# Fitting an antibody to a DUF4911 surface

How do you cover a greasy patch of protein when there are charges along its edge? That was the problem posed by this bacterial DUF4911 domain-containing protein. Its helices presented aromatic and aliphatic side chains beside carboxylates, which are costly to strip of water unless they get a polar partner in return.

Target sequence: MQRYFRVDRKNIAFLKFILEAYDGMAVMRTLGPHEGVVELMIAPDFERDVNEILDNLRGEFEVQPIDPPADIKEL

Starting antibody Fv: VH: EVQLQQSGTVLARPGASVKMSCEASGYTFTRYYMHWLKKRPGQGLEWIGTIYPRNGDTSYNQRFKGKAKLTAVTSTSTAYMELSSLTNEDSAVYYCTRPLLPLFRLPLFAYWGQGTTLTVSS VL: DIQMTQTTSSLSASLGDRVTISCRASQDISGLLTWYQQKPDGTVKLLIYYASILRSGVPSRFSGSGSGTDYSLTISNLEQEDVANYFCQQFKSSPATFGGGTKLEIK

Predicted structure:
């Protein structure tokens, strides 16, 4: 399943490190590096786990869910 | 609101065993690893090991294998560390600590207990 | 095991100063470094993780930098409450290892 977020650019590398640390849980791609827009592809059995991690990280820095950005894929 | 309350000061003889506790509150105990650290005066902290309370899985620093045993009781949200065959080298302050994030052993120690002082008198 | 070294064991500075505390790893840790503050009452706080991300609730006068083997904690506009022991910790590989600490005092 695919989810989309806005994250401060300085925190993208850490977020990627965390979400990809557990093999097969999720893959993160940066769609808009200047805007801080990321795509997260979550394995079906890990949706609850990823949501829990993101909820904890929202207490530390912004990880704002957004709608799928249609115009980003034109690049 | 996350709190880790450790058991009180322990005085022990060489060769004895002691068991200390770390009672957790303010979060889902079974979703986070619990780590244990040792602090001797004038030295840096040492990582002892970690336990995942949901299933009891443990991982230890090689230097503490056979010295420390980590357990957890999920019904009381309490982690335990037993130290065996005590020597003067085991005299230290021991901390339990919870990582920032659930599910990972990642040692980003965000919440700390107040410490348990162990004194082993020769 | 990765050795973490803080060569300065104590540091004296004045209120309002900018101080820098150094930490060196025995091998590349790729920014996988955390800074802690232990106050005289024994309380320990996580200040900075991933070398430069400020923990929520930590004053912005704290900052972290570095890469590879060399890392720094900077405290700007030093305040009396900053009297503490500051130590680094790597999380690149198990076991986690810690620097020996740098005690900061106000003169």
């Amino acid at each position: 399943m695919q989810r989309y977020f806005r994250v401060d650019r300085k925190n993208i590398a850490f977020l990627k490190f965390i979400l990809e640390a557990y093999d097969g849980m999720a893959v993160m791609r940066t769609l808009g590096p200047h805007e801080g827009v990321v795509e997260l592809m979550i394995a079906p059995d890990f949706e609850r786990d990823v949501n829990e991690i993101l909820d904890n990280l929202r207490g530390e820095f912004e990880v704002q869910p957004i709608d799928p950005p249609a115009d980003i894929k034109e690049l | 609101e996350v709190q880790l309350q450790q058991s009180g000061t322990v005085l022990a003889r060489p060769g004895a065993s002691v068991k200390m506790s770390c009672e957790a509150s303010g979060y889902t105990f079974t979703r986070y690893y619990m780590h244990w650290l040792k602090k001797r005066p004038g030295q840096g902290l040492e990582w002892i090991g970690t336990i995942y309370p949901r299933n009891g899985d443990t991982s230890y620093n090689q230097r503490f294998k056979g010295k420390a045993k980590l357990t957890a009781v999920t019904s009381t949200s309490t982690a335990y560390m037993e130290l065996s065959s005590l020597t003067n080298e085991d005299s230290a302050v021991y901390y339990c600590t919870r990582p920032l994030l659930p599910l990972f052993r990642l040692p980003l120690f965000a919440y700390w207990g107040q410490g348990t002082t162990l004194t082993v008198s020769s | 095991d990765i050795q973490m070294t803080q060569t300065t064991s104590s540091l004296s500075a004045s209120l309002g100063d900018r101080v820098t505390i150094s930490c060196r790893a025995s091998q590349d840790i790729s920014g996988l470094l955390t800074w802690y503050q232990q106050k005289p009452d024994g309380t320990v706080k996580l200040l900075i993780y991933y070398a430069s991300i400020l923990r929520s609730g930590v004053p912005s006068r704290f900052s972290g930098s570095g890469s590879g083997t060399d890392y720094s904690l900077t405290i700007s506009n030093l305040e009396q409450e900053d009297v503490a022991n500051y130590f680094c910790q790597q999380f690149k590989s198990s076991p986690a290892t810690f620097g020996g600490g740098t005690k900061l005092e106000i003169k």

Every structure and change in binding that I describe came from a computational model, and none was observed experimentally. Numbering runs sequentially along each chain. Antibody residues carry VH or VL, and all others belong to the target.

At the outset, CDR-H3 lay across Phe14, Phe17, Ile18, Ile53 and Leu57, with VL alongside the two phenylalanines. Each variant was built on the best design so far and compared with it.

## 1. VH 31 and 103

We began with VH Arg31 to Asn and VH Leu103 to Glu. The CDR-H1 arginine formed salt bridges with Asp49 and Glu52, while the leucine rested against Asp49 and Ile53.

For this variant, binding probably deteriorated. The asparagine only grazed Glu52, and the glutamate, despite a backbone hydrogen bond to Tyr22, sat near that same acid. Attraction had apparently become repulsion.

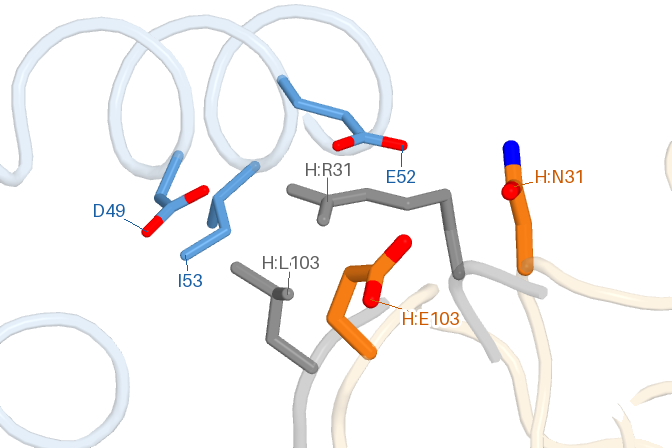
VH Arg31 to Asn and VH Leu103 to Glu near Asp49, Glu52 and Ile53, with old side chains gray, new ones orange and target residues blue. Throughout, dashed lines are the polar contacts of just the one model drawn; only those that persist from model to model count as bonds in the text.

## 2. VL 32 and 49

Next came VL Leu32 to His, in CDR-L1 against Phe17, and VL Tyr49 to Gln, in the framework against Phe14.

My guess is that the pair weakened binding. Both contacts survived, and the glutamine added a hydrogen bond to Glu60, so the contacts offer little explanation.

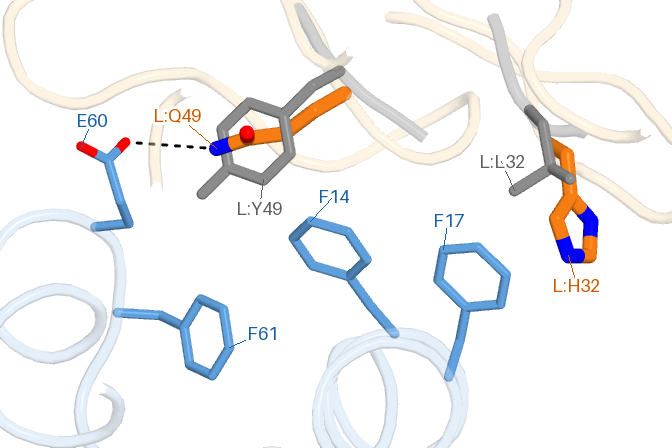
VL Leu32 to His and VL Tyr49 to Gln beside Phe14, Phe17 and Glu60.

## 3. VH 103 and VL 56

VH Leu103 to Ile, beside Asp49 and Ile53, accompanied VL Ser56 to Tyr. That CDR-L2 serine hydrogen-bonded to Glu60 and the Gly59 backbone.

If these replacements were made, binding would probably be about the same. The isoleucine kept the leucine's partners, and the tyrosine held Glu60 while releasing Gly59, suggesting that bond was dispensable. I kept neither.

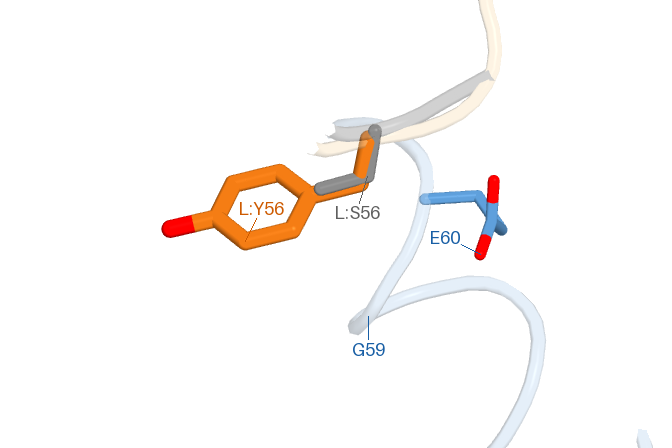
VL Ser56 to Tyr beside Gly59 and Glu60.

## 4. VH 100 and 108

Both replacements here lay in CDR-H3: VH Leu100 to Ile, against Glu60, and VH Leu108 to Ser, against Phe14.

In this variant, the predicted interaction was weakened. The isoleucine merely brushed Asn56 and Glu60, the serine lost Phe14, and VL Arg55 lost its salt bridge to Glu60. Uncovering an aromatic face plausibly contributed.

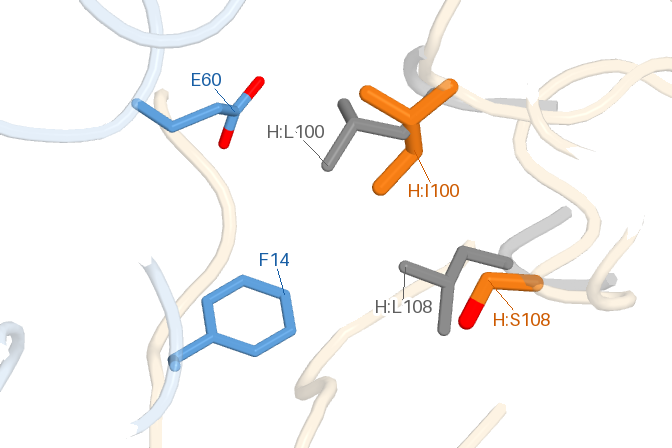
VH Leu100 to Ile and VH Leu108 to Ser with Phe14 and Glu60.

## 5. VH 100 and 104, VL 91

This variant combined VH Leu100 to Tyr, VH Phe104 to Met and VL Phe91 to Tyr. The leucine touched Glu60, VH Phe104 nestled among Ile18, Ala21, Tyr22 and Ile53, and VL Phe91, in CDR-L3, met Phe17.

The modelled verdict was diminished affinity. VH Tyr100 hydrogen-bonded to Glu60 and the Asn56 backbone, and VL Tyr91 retained Phe17, but the methionine lost Ala21 and Ile53. I could not single out a cause.

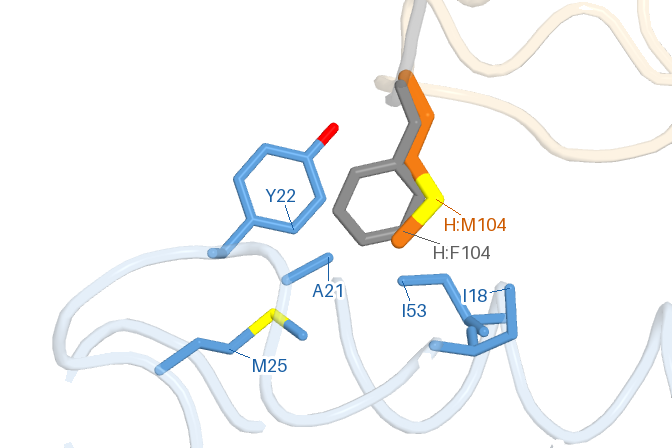
VH Phe104 to Met among Ile18, Ala21, Tyr22 and Ile53.

## 6. VH 100, VL 50 and 55

Then came VH Leu100 to Met, VL Tyr50 to His and VL Arg55 to Lys. The CDR-L2 tyrosine covered Ala13 and Phe14, while the leucine touched Glu60 and the arginine paired with its charge.

Predicted affinity stayed about level, and none was carried forward. Histidine kept the ring contacts, lysine kept the salt bridge, and methionine reached Phe14 as well as Glu60. Each seemed able to do its predecessor's job.

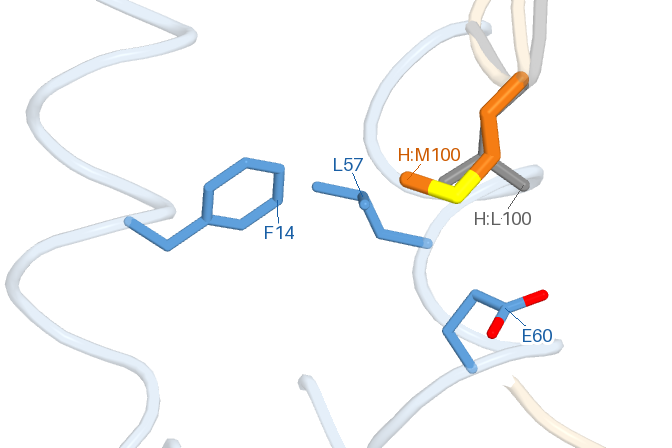
VH Leu100 to Met with Phe14, Leu57 and Glu60.

## 7. VH 106 and VL 91

VH Leu106 to Lys and VL Phe91 to Ser changed two residues that leaned on Phe17.

Binding probably deteriorated. The lysine still touched the ring, but the serine fell out of contact. Trading hydrophobic cover for a charge and a small hydroxyl likely suited Phe17 poorly.

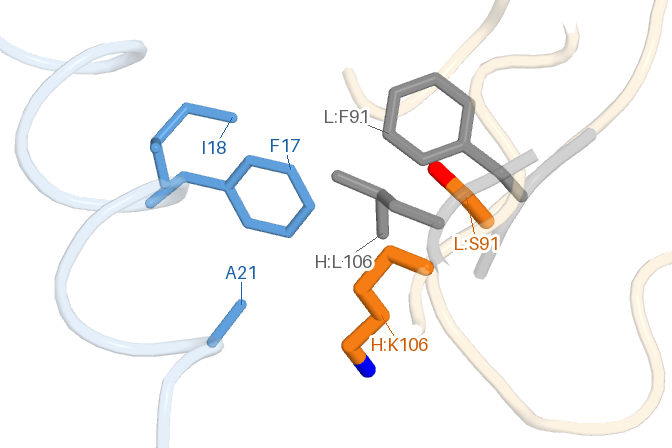
VH Leu106 to Lys and VL Phe91 to Ser near Phe17, Ile18 and Ala21.

## 8. VH 32 and 100, VL 55

This variant carried VH Tyr32 to Gly, VH Leu100 to Val and VL Arg55 to Asn. The tyrosine hydrogen-bonded to Asn56, and the other two engaged Glu60.

My guess is that binding weakened greatly. The model could not place the antibody reliably, so I cannot describe new contacts. Removing a hydrogen-bonding ring and a charge partner together may have cost too much.

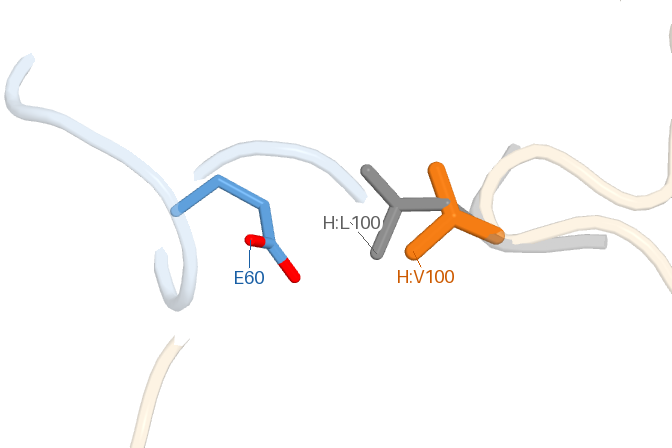
VH Leu100 to Val near Glu60.

## 9. VH 54 and VL 32

VH Arg54 to Gly changed a CDR-H2 residue with no lasting hold on the target, and VL Leu32 to Pro changed a neighbor of Phe17.

With these replacements, binding would probably be improved, and this became the best design so far. Proline kept Phe17, while glycine stayed clear. In CDR-H3, VH Leu101 gained Asn56, and VH Pro102 and VH Leu103 gained Tyr22, though VH Phe104 lost Ile53. Proline may have stiffened its loop, but either replacement could be responsible.

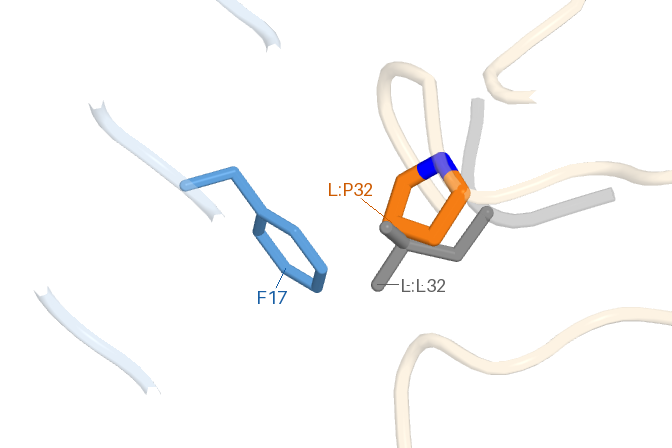
VL Leu32 to Pro beside Phe17.

## 10. VH 100 and VL 91

On that new background came VH Leu100 to Tyr, against Glu60, and VL Phe91 to Tyr, against Phe17.

The predicted interaction was weakened. Both contacts persisted and VH Tyr100 hydrogen-bonded to Glu60, but VH Leu101 lost Asn56. This pair had now featured in two setbacks, with nothing to separate its members.

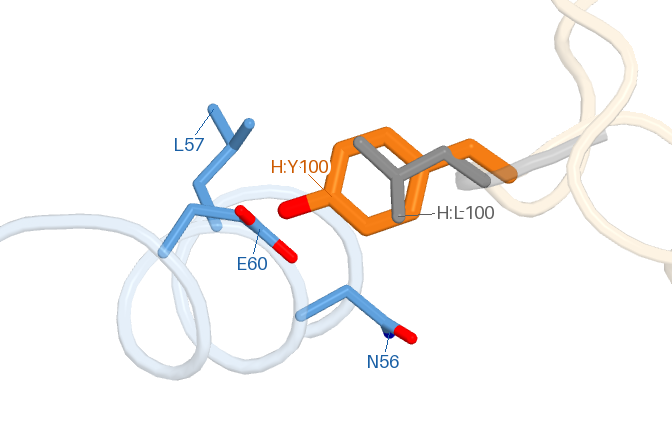
VH Leu100 to Tyr with Asn56, Leu57 and Glu60.

## 11. VH 101 and 108

VH Leu101 to Thr and VH Leu108 to Ala shortened two side chains. The first touched Ile18, Asn56 and Leu57, and the second touched Phe14.

The computed verdict was sharply diminished affinity. Threonine retained only Leu57, alanine fell short of Phe14, and other loop contacts with Tyr22 and Phe17 disappeared. I suspect the leucines both covered hydrophobic surface and seated the loop.

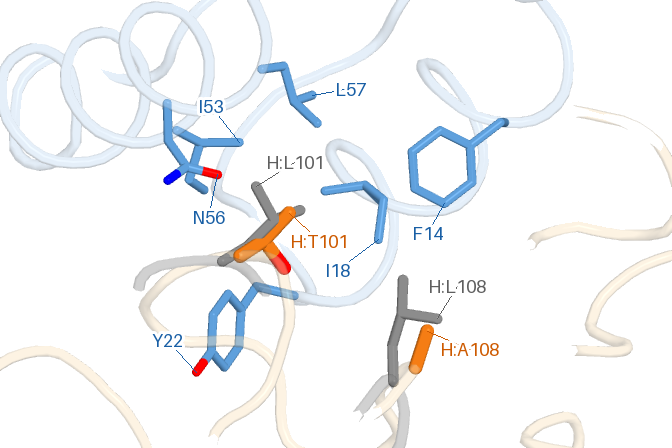
VH Leu101 to Thr and VH Leu108 to Ala with Phe14, Ile18, Asn56 and Leu57.

## 12. VH 103, VL 50 and 54

Here we had VH Leu103 to Phe, VL Tyr50 to Trp and VL Leu54 to Arg. The first residue touched Tyr22 and Asp49, the second spanned Ala13, Phe14 and Phe17, and the third skimmed Glu60.

Predicted affinity fell. Phenylalanine lost Tyr22, as did the VH Pro102 backbone, tryptophan found no new partner, and arginine never settled on Glu60. The extra bulk may have unsettled the fit.

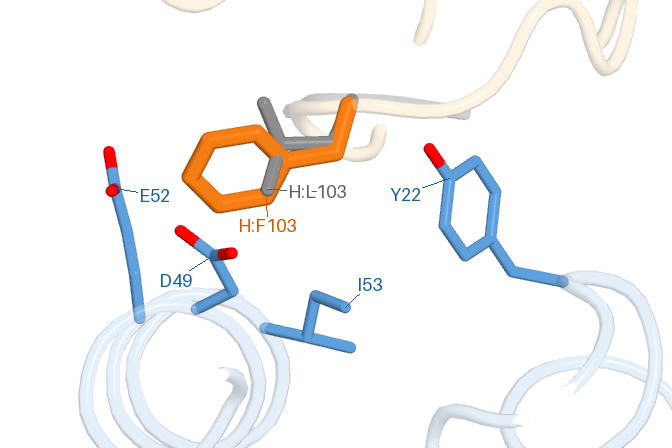
VH Leu103 to Phe among Tyr22, Asp49, Glu52 and Ile53.

## 13. VH 100, 101 and 102

Consecutive residues changed in VH Leu100 to Asn, VH Leu101 to Trp and VH Pro102 to Leu. Between them, the originals touched Ile18, Tyr22, Glu52, Ile53, Asn56, Leu57 and Glu60.

Binding probably deteriorated. Asparagine hydrogen-bonded to Glu60, tryptophan reached Phe14 and Phe61, and leucine added a backbone bond to Asn56. Yet VH Leu108 lost Phe14 and the VL Arg55 salt bridge broke. The newcomers may have displaced established partners.

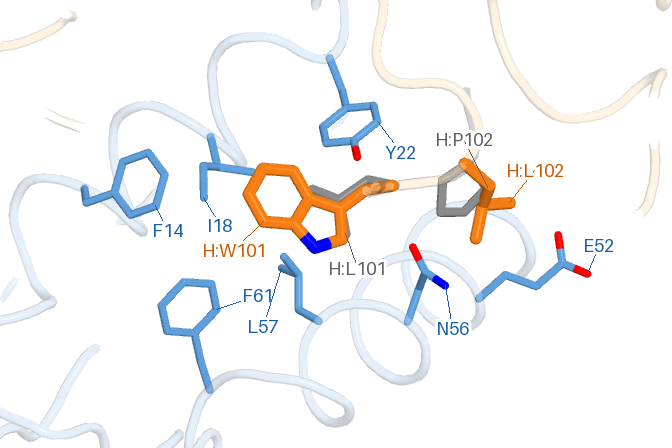
VH Leu101 to Trp and VH Pro102 to Leu with Phe14, Tyr22, Asn56 and Phe61.

## 14. VH 104, VL 30 and 49

This variant joined VH Phe104 to Met, VL Ser30 to Asp and VL Tyr49 to Gln. The phenylalanine touched Ile18, Ala21 and Tyr22, the serine stood clear, and the tyrosine met Phe14 and Glu60.

My guess is that binding strengthened, and I carried all three forward. Methionine retained Ile18 and Tyr22, aspartate stayed off the target, and glutamine kept Phe14 while hydrogen-bonding to Glu60. Both the methionine and the glutamine had appeared in losing variants, so their company evidently mattered, though the contacts do not say how.

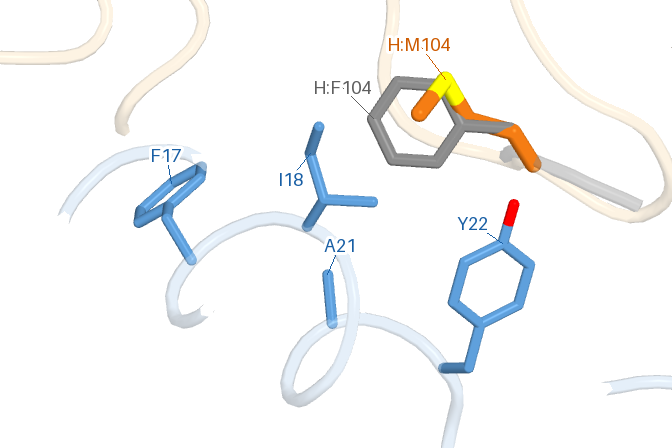
VH Phe104 to Met near Ile18, Ala21 and Tyr22.

## 15. VH 99 and 100

VH Pro99 to Val changed a residue outside the interface, and VH Leu100 to Tyr changed its neighbor against Glu60.

With this pair, binding would probably be improved, making it the best design so far. Valine made no lasting contact, but tyrosine now spanned Phe14 and Glu60. VH Leu106 gained Ile18 as VH Leu101 released it, and VL Gln49 and VL Ser56 lost hydrogen bonds to Glu60.

Why did tyrosine fare differently here? Removing proline may have let the ring reach Phe14. But both earlier attempts also carried VL Tyr91, whose hydroxyl could have been the trouble.

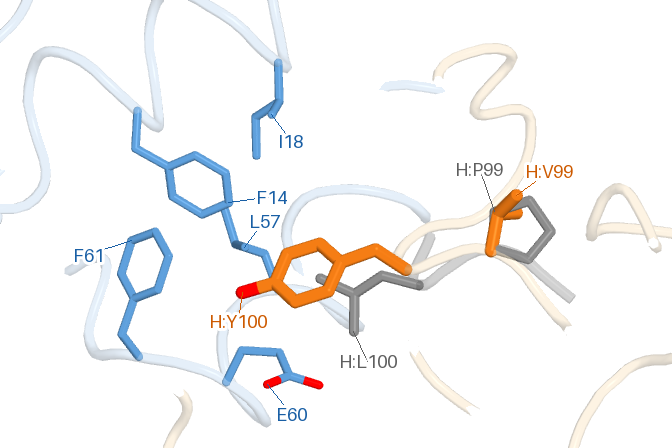
VH Pro99 to Val and VH Leu100 to Tyr with Phe14, Ile18 and Glu60.

## 16. VH 111 and VL 32

VH Tyr111 to Ala removed a ring that grazed Glu60, while VL Pro32 to Arg changed a contact with Phe17.

The predicted interaction was greatly weakened. Alanine lost that faint touch and arginine still met Phe17, which hardly explains so large a drop. Loop support may have suffered.

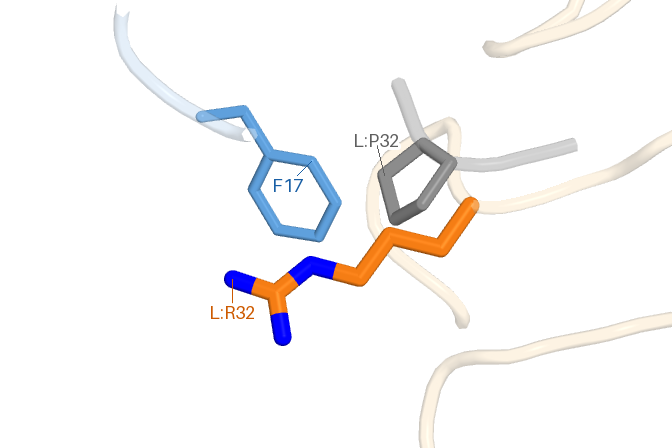
VL Pro32 to Arg beside Phe17.

## 17. VH 101 and 108, VL 32

This variant made VH Leu101 to Ile, VH Leu108 to Ile and VL Pro32 to Gly. The first residue touched Ile53, Asn56 and Leu57, the second Phe14, and the third Phe17.

The modelled verdict was much diminished affinity. VH Ile101 exchanged Asn56 for Ile18 and VH Ile108 kept Phe14, but glycine left Phe17 and VH Pro102 lost its bond to Tyr22. A looser CDR-L1 or altered branching in CDR-H3 could be responsible.

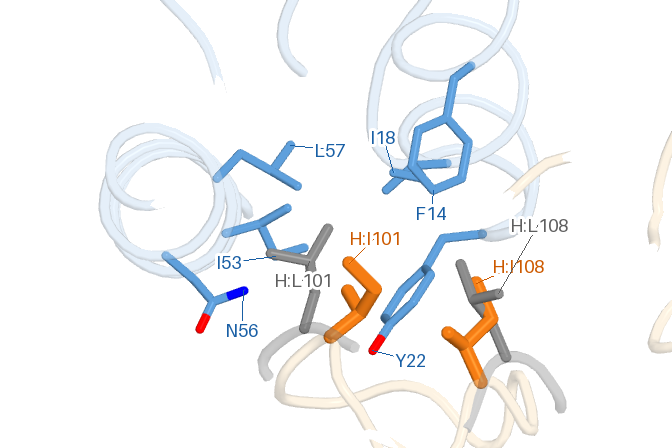
VH Leu101 to Ile and VH Leu108 to Ile with Phe14, Ile18, Ile53 and Leu57.

## What this target wants

The overall best was variant 15, with a confidently modelled interface and far better predicted binding than the start. It carried VH Gly54, Val99, Tyr100 and Met104, with VL Asp30, Pro32 and Gln49.

Final design: VH: EVQLQQSGTVLARPGASVKMSCEASGYTFTRYYMHWLKKRPGQGLEWIGTIYPGNGDTSYNQRFKGKAKLTAVTSTSTAYMELSSLTNEDSAVYYCTRVYLPLMRLPLFAYWGQGTTLTVSS VL: DIQMTQTTSSLSASLGDRVTISCRASQDIDGPLTWYQQKPDGTVKLLIQYASILRSGVPSRFSGSGSGTDYSLTISNLEQEDVANYFCQQFKSSPATFGGGTKLEIK

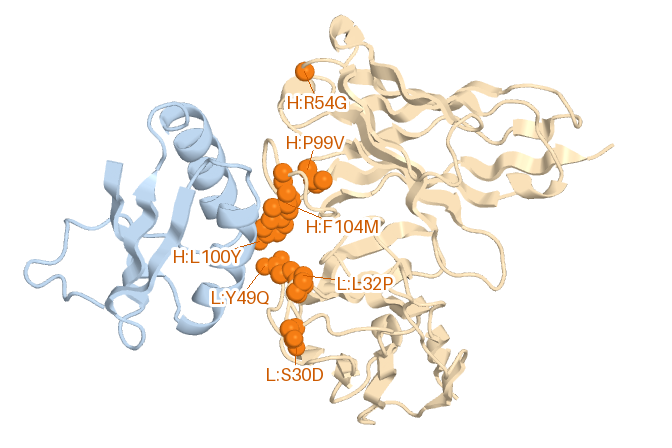
The final complex, with the target pale blue, the antibody pale orange and side chains that differ from the start as orange spheres.

Because replacements always came in groups, any rule for one position remains an inference. The predictions favor a hydrophobic CDR-H3, with leucines at VH 101, 103, 106 and 108 covering Phe14, Phe17, Ile18, Tyr22 and Leu57. VH Pro102 sat against Ile53 and VH Met104 against Ile18 and Tyr22, while tyrosine suited VH 100 alongside VH Val99. Around Phe17, the model preferred compact, nonpolar VL Pro32 and aromatic VL Phe91, with a ring at VL 50 covering Phe14.

At the edge, the predictions favor positive charge at VH 31 for Asp49 and Glu52 and at VL 55 for Glu60, with VH Tyr32 hydrogen-bonding to Asn56. They argue against an acid at VH 103, shrinking VH 101 or 108, and adding charge or polarity around Phe17. Extra bulk and extra hydrogen bonds did not reliably raise predicted affinity, especially when established contacts were lost along the way.